# Design review: an antibody Fv against a DtxR family repressor

The target was the DtxR family iron (metal) dependent repressor from Halobacteria.

Target sequence: MSATRQSGRGCSCIHPETCIDRHQGRYLIAVYRLTRSHDERVRTGTVSDRLEVSPASVTEMFDRLESEGLVDYEKQKGVTVTARGEKVARELVRRQRVVRAFFDSELGITLSPETGYRIGFVLPDEGIDRLRKLVDDSSGYTRSDE

Starting Fv, numbered sequentially along each chain: VH: EVQLQESGPSLVKPSQTLSLTCSVTGDSVTRRIWSWIRKFPGNKLEYMGYIFFDGSTTYHPSLKSRISITRDTSKNQYYLQLNSVTTEDTATYYCASYSLRVWGAGTTVTVSS VL: DIVLTQSPATLSVTPGDSVSLSCRASQSVDFPLHWYQQKSHESPRLLIKYTSWSVSGIPSRFSGSGSGTDFTLSINSVETEDFGMYFCQQTGQRPFTFGGGTKLEIK

Computed backbone of the complex, before any changes:
């Protein structure tokens, strides 16, 4: 049996336990942001307009996200994030923001939200954490070895 | 610990060039992005521009025709030059790191006849 | 240019009060919105970066929140050392701009 596959191959997801791809993440974040300031479900058309995709594409993605337990989708009523979906969305946004802050504060480069998202999605947790530490310690060389 | 200190004249006549020095200690002037900020009477702050670790610069568009930020790696200093000043350039000038976590003490420059 | 409007211009409080300072942007500033304090005869001091990120050495009574165009700096239980000027700044779009400031003073 493929010993090389037993230990190493998860889905292409932010973390093994979530199993969400980058395209799904874009939709999940959109739903999260649109619902965070309202107590109501977000309609398919609103997400379609935000992401500039067809309503059919939005509906297909909502079904996929629901099958992963990330959204609660009711046809004709719209979508909201689940508790698990909110957790995943917040982590994706956090990673995007850390990457964008690093490029801004340390390199003087304004990354687009999409570029920041893509980079943040693929980096390991330790990478995100170290980038955040560099931003937090931007006042000078932070290596304090003793 | 990084420390910044501005130096230069406190009085400059209209139409002259304002020249300020920022002395950097605790870090190399070539390892960070360094900036100049000014605070006008009335508490209005302006991010004037910055110099990258490779020597390239970015300036506020309203100042681009009159501003120059340069550095001297051997002295570990960077500089502000503002040409053709008017009384509207009267302000407290600060050197600072790009992200504004570290600031100099500030130097007040009055532009007056 | 993104204009940042801070309100109120002056806020008079008694030590121990909790307060909120407002910064409103003329167009959306995703999250790179920062807060600074400047006391009399001192240089500005970074309090909060990127909307809500804490800064080492800053008391935990300072916190930030907001999104889009509306941002808030909160100070829980104001202390006498907190009186002075407060500025917001955005770095989401060049040129980087500051708000006009809020003066926090003793009532």
């Amino acid at each position: 049996m493929s010993a090389t596959r037993q230990s190493g191959r998860g889905c292409s997801c932010i973390h093994p336990e979530t199993c969400i791809d980058r395209h799904q993440g874009r939709y999940l974040i959109a739903v999260y942001r649109l619902t965070r300031s309202h107590d109501e479900r977000v309609r398919t058309g609103t997400v379609s307009d935000r992401l500039e995709v067809s309503p059919a594409s939005v509906t297909e993605m909502f079904d996929r996200l629901e099958s992963e337990g990330l959204v609660d989708y009711e046809k004709q009523k719209g979508v909201t994030v689940t508790a698990r979906g909110e957790k995943v969305a917040r982590e994706l946004v956090r990673r995007q923001r850390v990457v964008r802050a690093f490029f801004d504060s340390e390199l003087g480069i304004t990354l687009s939200p999409e570029t920041g998202y893509r980079i943040g999605f693929v980096l390991p947790d330790e990478g995100i954490d170290r980038l955040r530490k560099l931003v937090d310690d931007s006042s000078g060389y932070t290596r304090s070895d003793e | 610990e990084v420390q910044l200190q501005e130096s230069g004249p406190s009085l400059v006549k209209p139409s002259q060039t304002l020249s300020l020095t920022c002395s950097v200690t605790g870090d190399s002037v070539t390892r960070r992005i360094w900036s100049w900020i000014r605070k006008f009477p009335g508490n209005k702050l302006e991010y004037m521009g910055y110099i990258f670790f490779d020597g390239s610069t970015t300036y506020h568009p309203s100042l681009k025709s009159r501003i120059s930020i340069t550095r001297d790696t051997s002295k570990n200093q960077y500089y502000l030059q503002l040409n053709s000043v008017t009384t509207e350039d009267t302000a407290t000038y600060y050197c600072a790191s790009y992200s504004l976590r570290v600031w100099g003490a500030g130097t007040t420059v009055t532009v007056s006849s | 240019d993104i204009v940042l409007t801070q309100s109120p211009a002056t806020l008079s409080v008694t030590p121990g009060d909790s307060v909120s300072l407002s910064c409103r942007a003329s167009q959306s500033v995703d999250f790179p919105l920062h807060w600074y304090q400047q006391k009399s005869h001192e240089s500005p001091r970074l309090l909060i970066k990127y909307t809500s990120w804490s800064v080492s050495g800053i008391p935990s009574r300072f916190s930030g929140s907001g999104s889009g165009t509306d941002f808030t700096l909160s100070i829980n239980s104001v202390e006498t050392e907190d009186f002075g000027m407060y500025f917001c700044q955005q770095t989401g779009q060049r040129p980087f701009t500051f708000g006009g400031g809020t003066k926090l003073e003793i009532k």

All structures and outcomes described here were computed predictions, unverified by experiment.

## The target surface around Asp104 and Ser105

Versus the starting design, the VH Y98R + VL R94D variant was predicted to be a far weaker binder. VH Tyr98 had hydrogen-bonded to target Asp104 and rested against Ser105 and Gly108; arginine made a salt bridge to Asp104 but gave up Ser105. VL Asp94 lost the bond that Arg94 had made to the target's Gly108 backbone. Either change could have caused the decline.

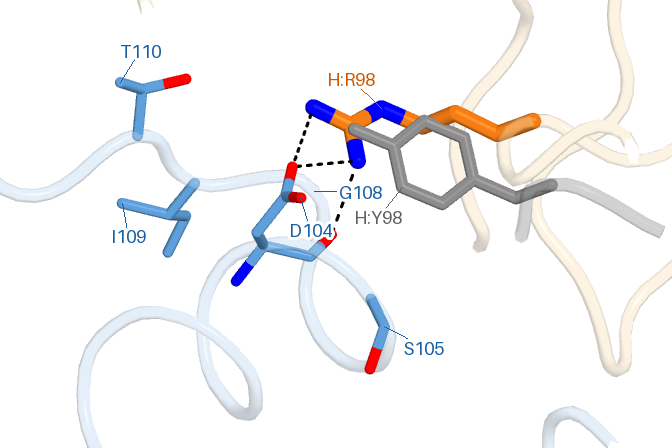
VH Y98R near target Asp104, Ser105 and Gly108, with the old side chain gray, the new one orange and target residues blue. Dashes in these pictures mark polar contacts in a single prediction; some don't hold up in repeat predictions, and the text doesn't count them.

With VH Y98R + VL Y50L, the modelled hold on the target loosened greatly. VL Tyr50 had hydrogen-bonded to target Asp104 and the Ala101 backbone, which a leucine side chain cannot do. The variant could not be placed reliably, so its contacts were unknown.

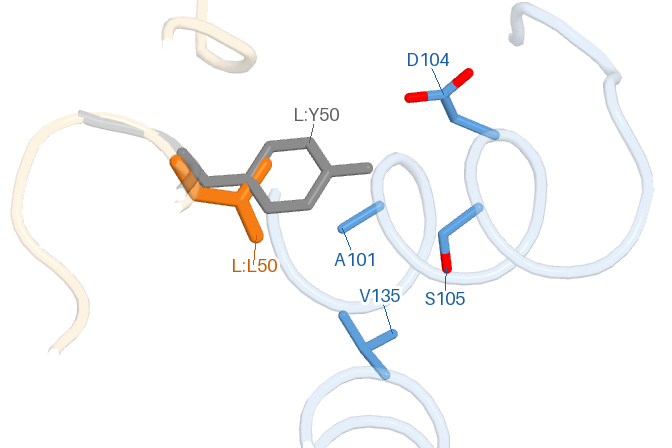
VL Y50L, laid onto the earlier design's pose, near target Ala101 and Asp104.

VH S99N made predicted binding stronger and gave a new running best. Serine had hydrogen-bonded to target Ser138 in a loop, whereas the longer asparagine reached Ser105 on a helix, perhaps a steadier partner. VH Phe53 also settled against target Leu107.

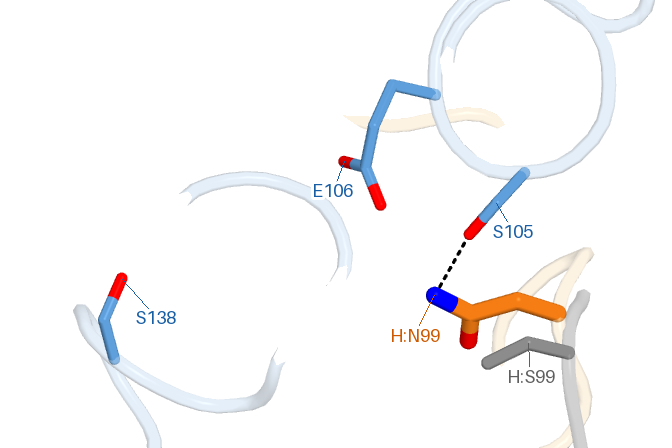
VH S99N beside target Ser105, Glu106 and Ser138.

## Target Leu107 and the Arg97 to Ala101 face

The sequence containing VH I33P + F52K + F53L + VL W53F was predicted to bind more loosely. VL Phe53 kept the tryptophan's target partners, including Arg97, Val98 and Val135, but none of the changed VH residues held target Leu107. Losing the hydrophobic cover of VH Ile33 and Phe53 may have contributed, as may hydrogen bonds lost elsewhere.

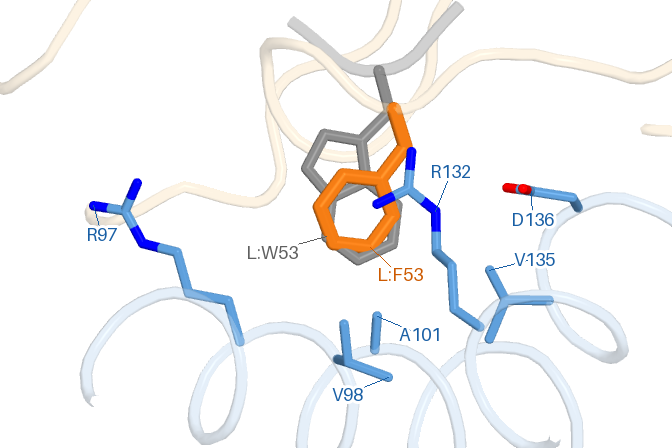
VL W53F against target Arg97, Val98, Ala101, Arg132 and Val135.

VH N99T + VL D30Y likely made the Fv a looser binder than the running best. VH Thr99 touched target Ser105 without the asparagine's hydrogen bond. VL Tyr30 found new contacts, including target Arg33 and Gln96, but gave up the aspartate's salt bridges to Arg97 and Arg100, which plausibly suited that basic patch better.

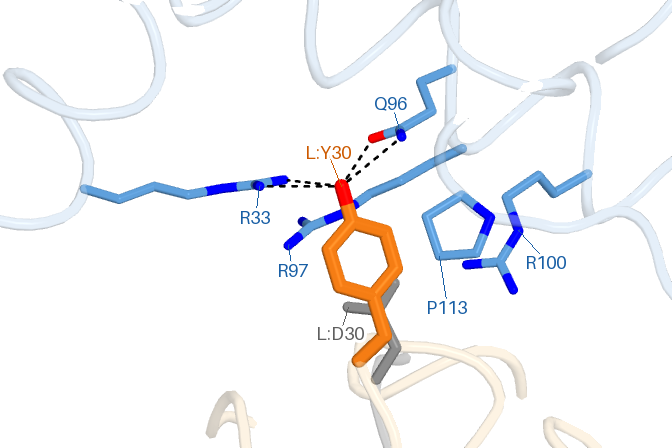
VL D30Y among target Arg33, Gln96, Arg97 and Arg100.

Against the running best, the VH I33G + N99L variant was predicted to bind about equally well, and was not kept. Glycine lost the contact with target Leu107, and leucine replaced the hydrogen bond to target Ser105 with packing. VH Phe52 came to lie against target Glu106 and Leu107, possibly compensating.

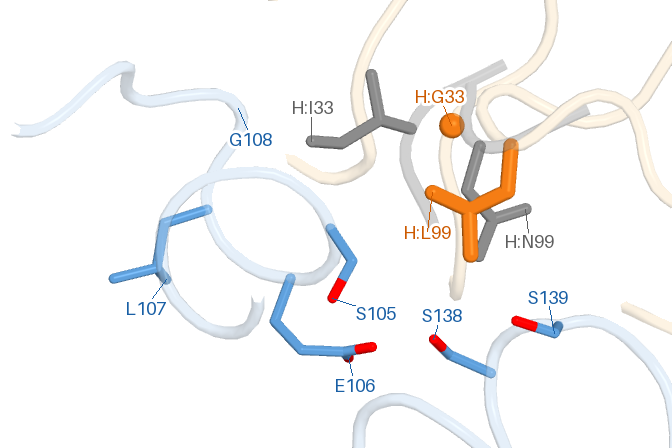
VH I33G + N99L near target Ser105, Glu106 and Leu107.

With VH Y98T + VL F31W + S56Y + T91H, the computed grip slackened sharply. The short VH Thr98 lost the tyrosine's contacts with target Asp104 and Gly108, and VL Trp31 lost the phenylalanine's contact with target Arg100. VL His91 preserved a bond to target Asp104, while VL position 56 stayed out of contact. The lost aromatic contacts were a plausible cause, though neither was tested alone.

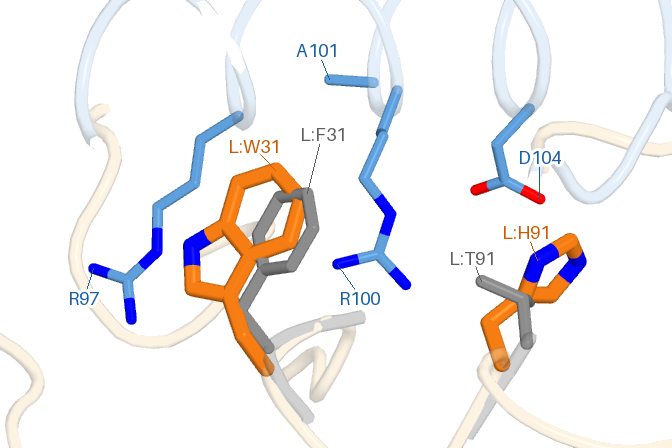
VL F31W + T91H beside target Arg97, Arg100, Ala101 and Asp104.

## The target stretch from Arg132 to Tyr141

VH F52K + N99S + R101D + VL R94K left predicted binding little different, and the running best stood. VH Lys52 gained a bond to the target's Gly108 backbone as VL position 94 lost one, perhaps an even exchange. VH Ser99 only grazed target Ser105, and VH position 101 shifted from target Tyr141 to Ser139.

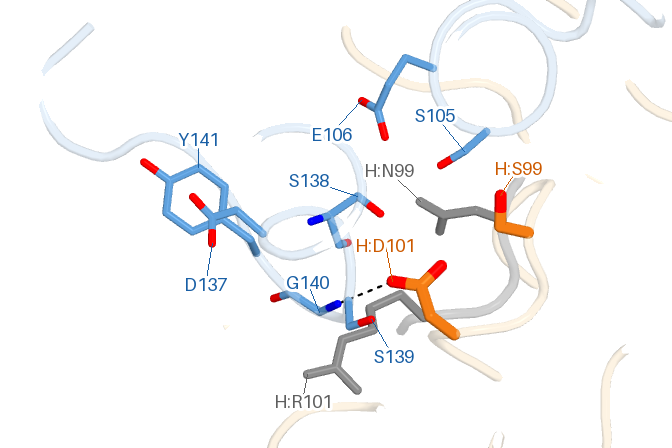
VH N99S + R101D near target Ser105, Ser139 and Tyr141.

The variant carrying VH V102W + VL K49R + W53Y + G92Q bound more loosely in the model. VL Tyr53 kept target Arg132 and Val135 but lost the larger tryptophan's reach to Arg97, Val98 and Ala101. VL Arg49 traded a salt bridge with target Asp136 for a bond to Ser105, VH Trp102 lost target Tyr141, and VL Gln92 made only glancing contact. Several losses could have added up.

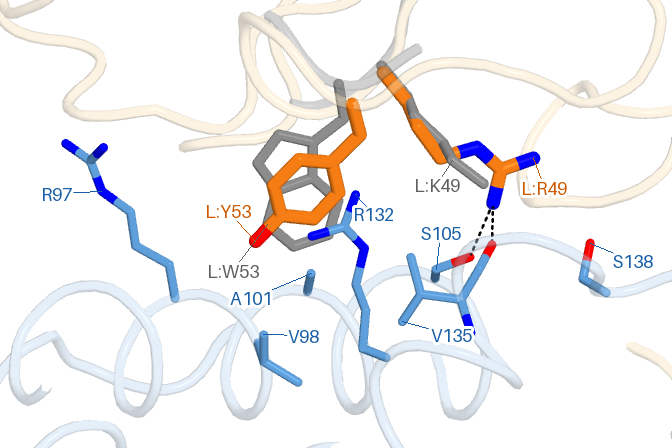
VL K49R + W53Y near target Ala101, Ser105, Arg132 and Val135.

## The CDR3 loops and their neighbors

VL P32F + G92Y likely made the Fv a tighter binder, and both changes were carried forward. VL Pro32 had made no lasting contact, whereas phenylalanine lay against target Arg100 and Asp104. VL Tyr92 only brushed target Arg100 and Thr110. The contacts suggested that Phe32 filled unused space, although the two changes were not separated.

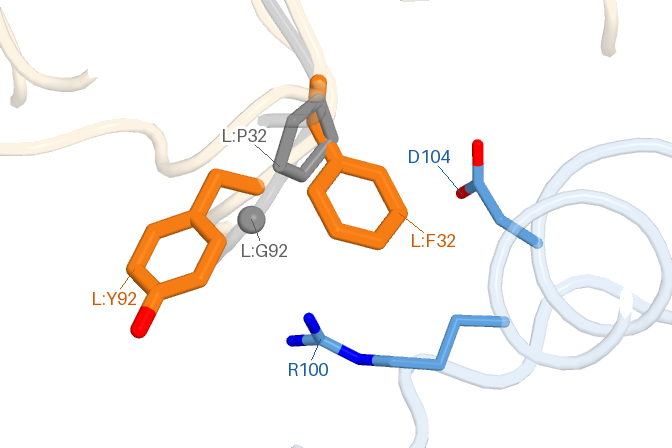
VL P32F + G92Y beside target Arg100 and Asp104.

Compared with this running best, VH Y98W + N99H + R101K + VL T91Y was predicted to be the weaker binder. The new VH residues formed hydrogen bonds to target Asp104, Ser105 and Ser138. However, the bulky VL Tyr91 lost threonine's bond to target Asp104, and VH Ile33 left target Leu107. Larger rings may have crowded the center of the interface.

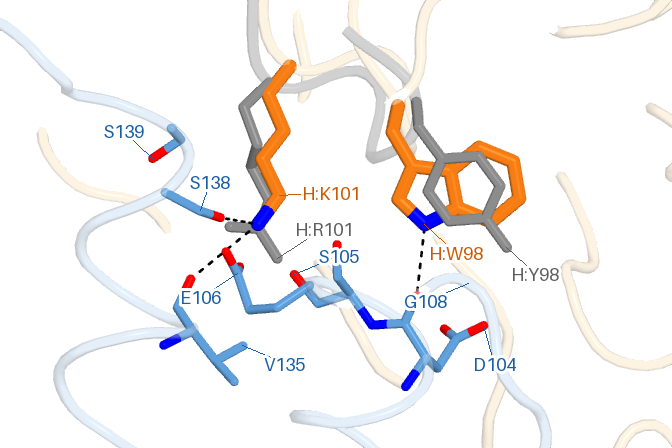
VH Y98W + R101K near target Asp104, Ser105 and Ser138.

With VH F52R + VL R94I, the modelled hold was essentially unchanged, and neither change was kept. VH Arg52 lost the phenylalanine's faint contacts, and VL Ile94 dropped the hydrogen bonds to target Gly108 and Thr110. Possibly in compensation, VH Phe53 regained target Leu107 and VH Tyr98 regained its bond to target Asp104.

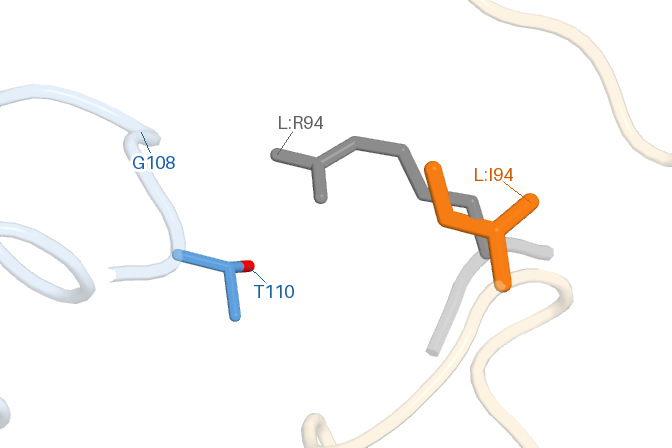
VL R94I beside target Gly108 and Thr110.

VH F52G + R101A + VL Q93S + F96L strengthened predicted binding and became the running best. VH Arg101 had only skimmed the target, whereas the small alanine sat against target Ser139. The other new residues made no stable contact, but VH Phe53 again met target Leu107 and VH Tyr98 bonded to target Asp104. Trimming poorly engaged side chains may have let the loops seat better.

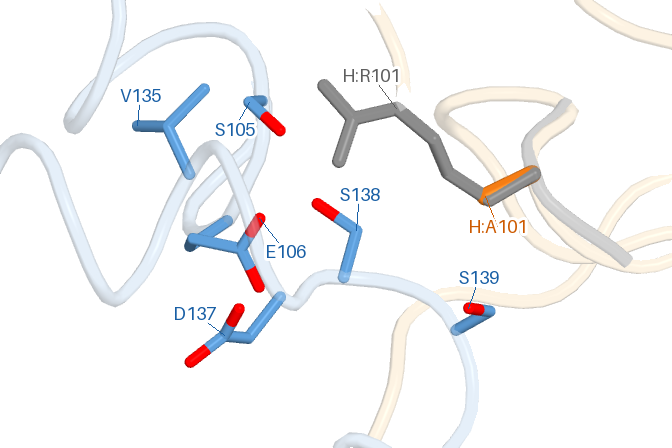
VH R101A near target Asp137, Ser138 and Ser139.

## The target helix from Ala101 to Leu107

The sequence containing VH D27S + I33P + VL Y50D + Y92W was predicted to bind far more loosely. It gave no dependable pose from which to read contacts. VL Tyr50 had engaged target Ala101, Asp104 and Ser105, so aspartate would have removed a ring and put like charges close together. The other changes, particularly proline at VH position 33, could also have mattered.

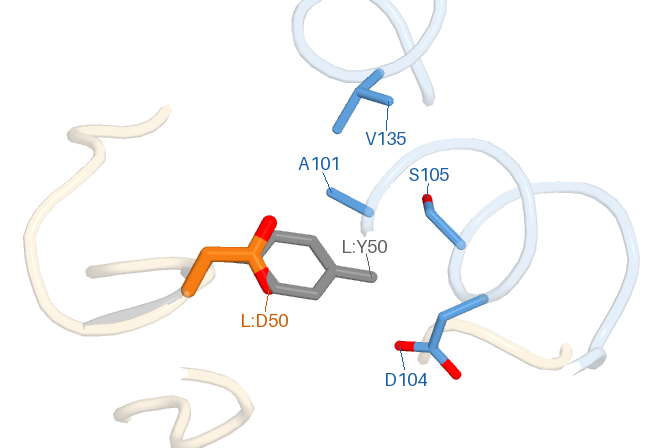
VL Y50D, laid onto the earlier design's pose, near target Ala101, Asp104 and Ser105.

VH F53R + Y98F likely left the binder neither tighter nor looser, and was not adopted. VH Phe98 kept its contact with target Gly108 but, lacking a hydroxyl, lost the bond to Asp104. VH Arg53 exchanged packing against target Leu107 for a salt bridge and backbone bond to Glu106. Either the hydroxyl was dispensable or gains elsewhere masked its loss.

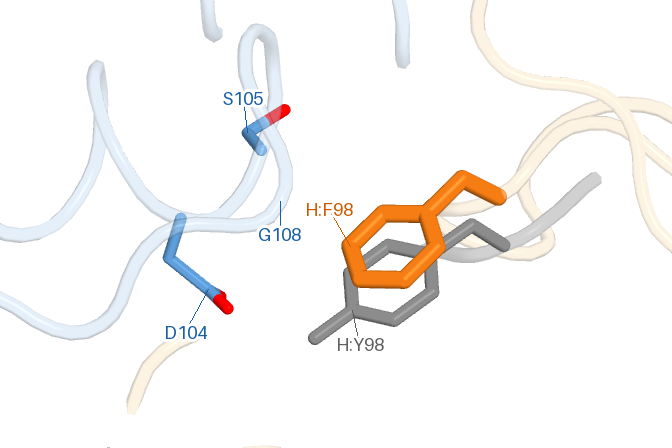
VH Y98F beside target Asp104, Ser105 and Gly108.

Versus the running best, VH N99D was predicted to be about as good a binder, and asparagine was retained. It had hydrogen-bonded to target Ser105, Glu106 and Ser138, whereas aspartate scarcely reached the serines. The VL Tyr92 backbone gained a bond to target Thr110, but the contacts did not fully explain the tolerance.

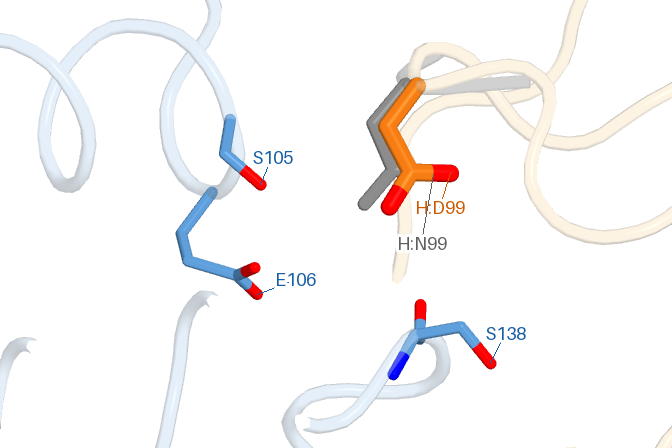
VH N99D beside target Ser105, Glu106 and Ser138.

## The whole interface

The best design carried VH F52G + S99N + R101A + VL P32F + G92Y + Q93S + F96L. It was predicted to bind far better than the start, with a confidently modelled interface.

Final sequence: VH: EVQLQESGPSLVKPSQTLSLTCSVTGDSVTRRIWSWIRKFPGNKLEYMGYIGFDGSTTYHPSLKSRISITRDTSKNQYYLQLNSVTTEDTATYYCASYNLAVWGAGTTVTVSS VL: DIVLTQSPATLSVTPGDSVSLSCRASQSVDFFLHWYQQKSHESPRLLIKYTSWSVSGIPSRFSGSGSGTDFTLSINSVETEDFGMYFCQQTYSRPLTFGGGTKLEIK

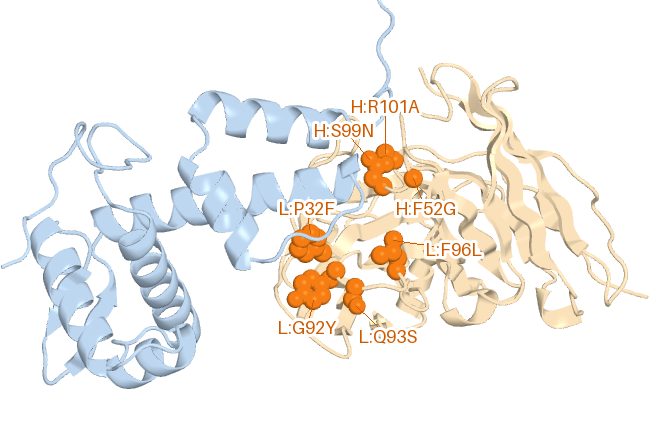
The final complex, with the target pale blue, the binder pale orange and side chains that differ from the start as orange spheres.

The predictions favored aromatic cover along the target from Arg97 to Gly108, supplied by VL Phe31, Phe32, Tyr50 and Trp53 and by VH Tyr98. Target Asp104 was the polar center, bonded by VH Tyr98, VL Tyr50 and the compact VL Thr91. On the flanks, acidic VL Asp30 paired with target Arg100, and hydrophobic VH Ile33 and Phe53 covered target Leu107. Most of these preferences were inferred from combined changes.

At VH position 99, asparagine improved on serine in isolation, although aspartate later did about as well. A small residue at VH 101 was part of the favored design, while VH 52 and VL 94 varied in some combinations without predicted cost. The predictions disfavored variants that removed the ring at VH 98 or VL 50, shrank VL Trp53, enlarged VL Thr91, neutralized VL Asp30 or put proline at VH 33.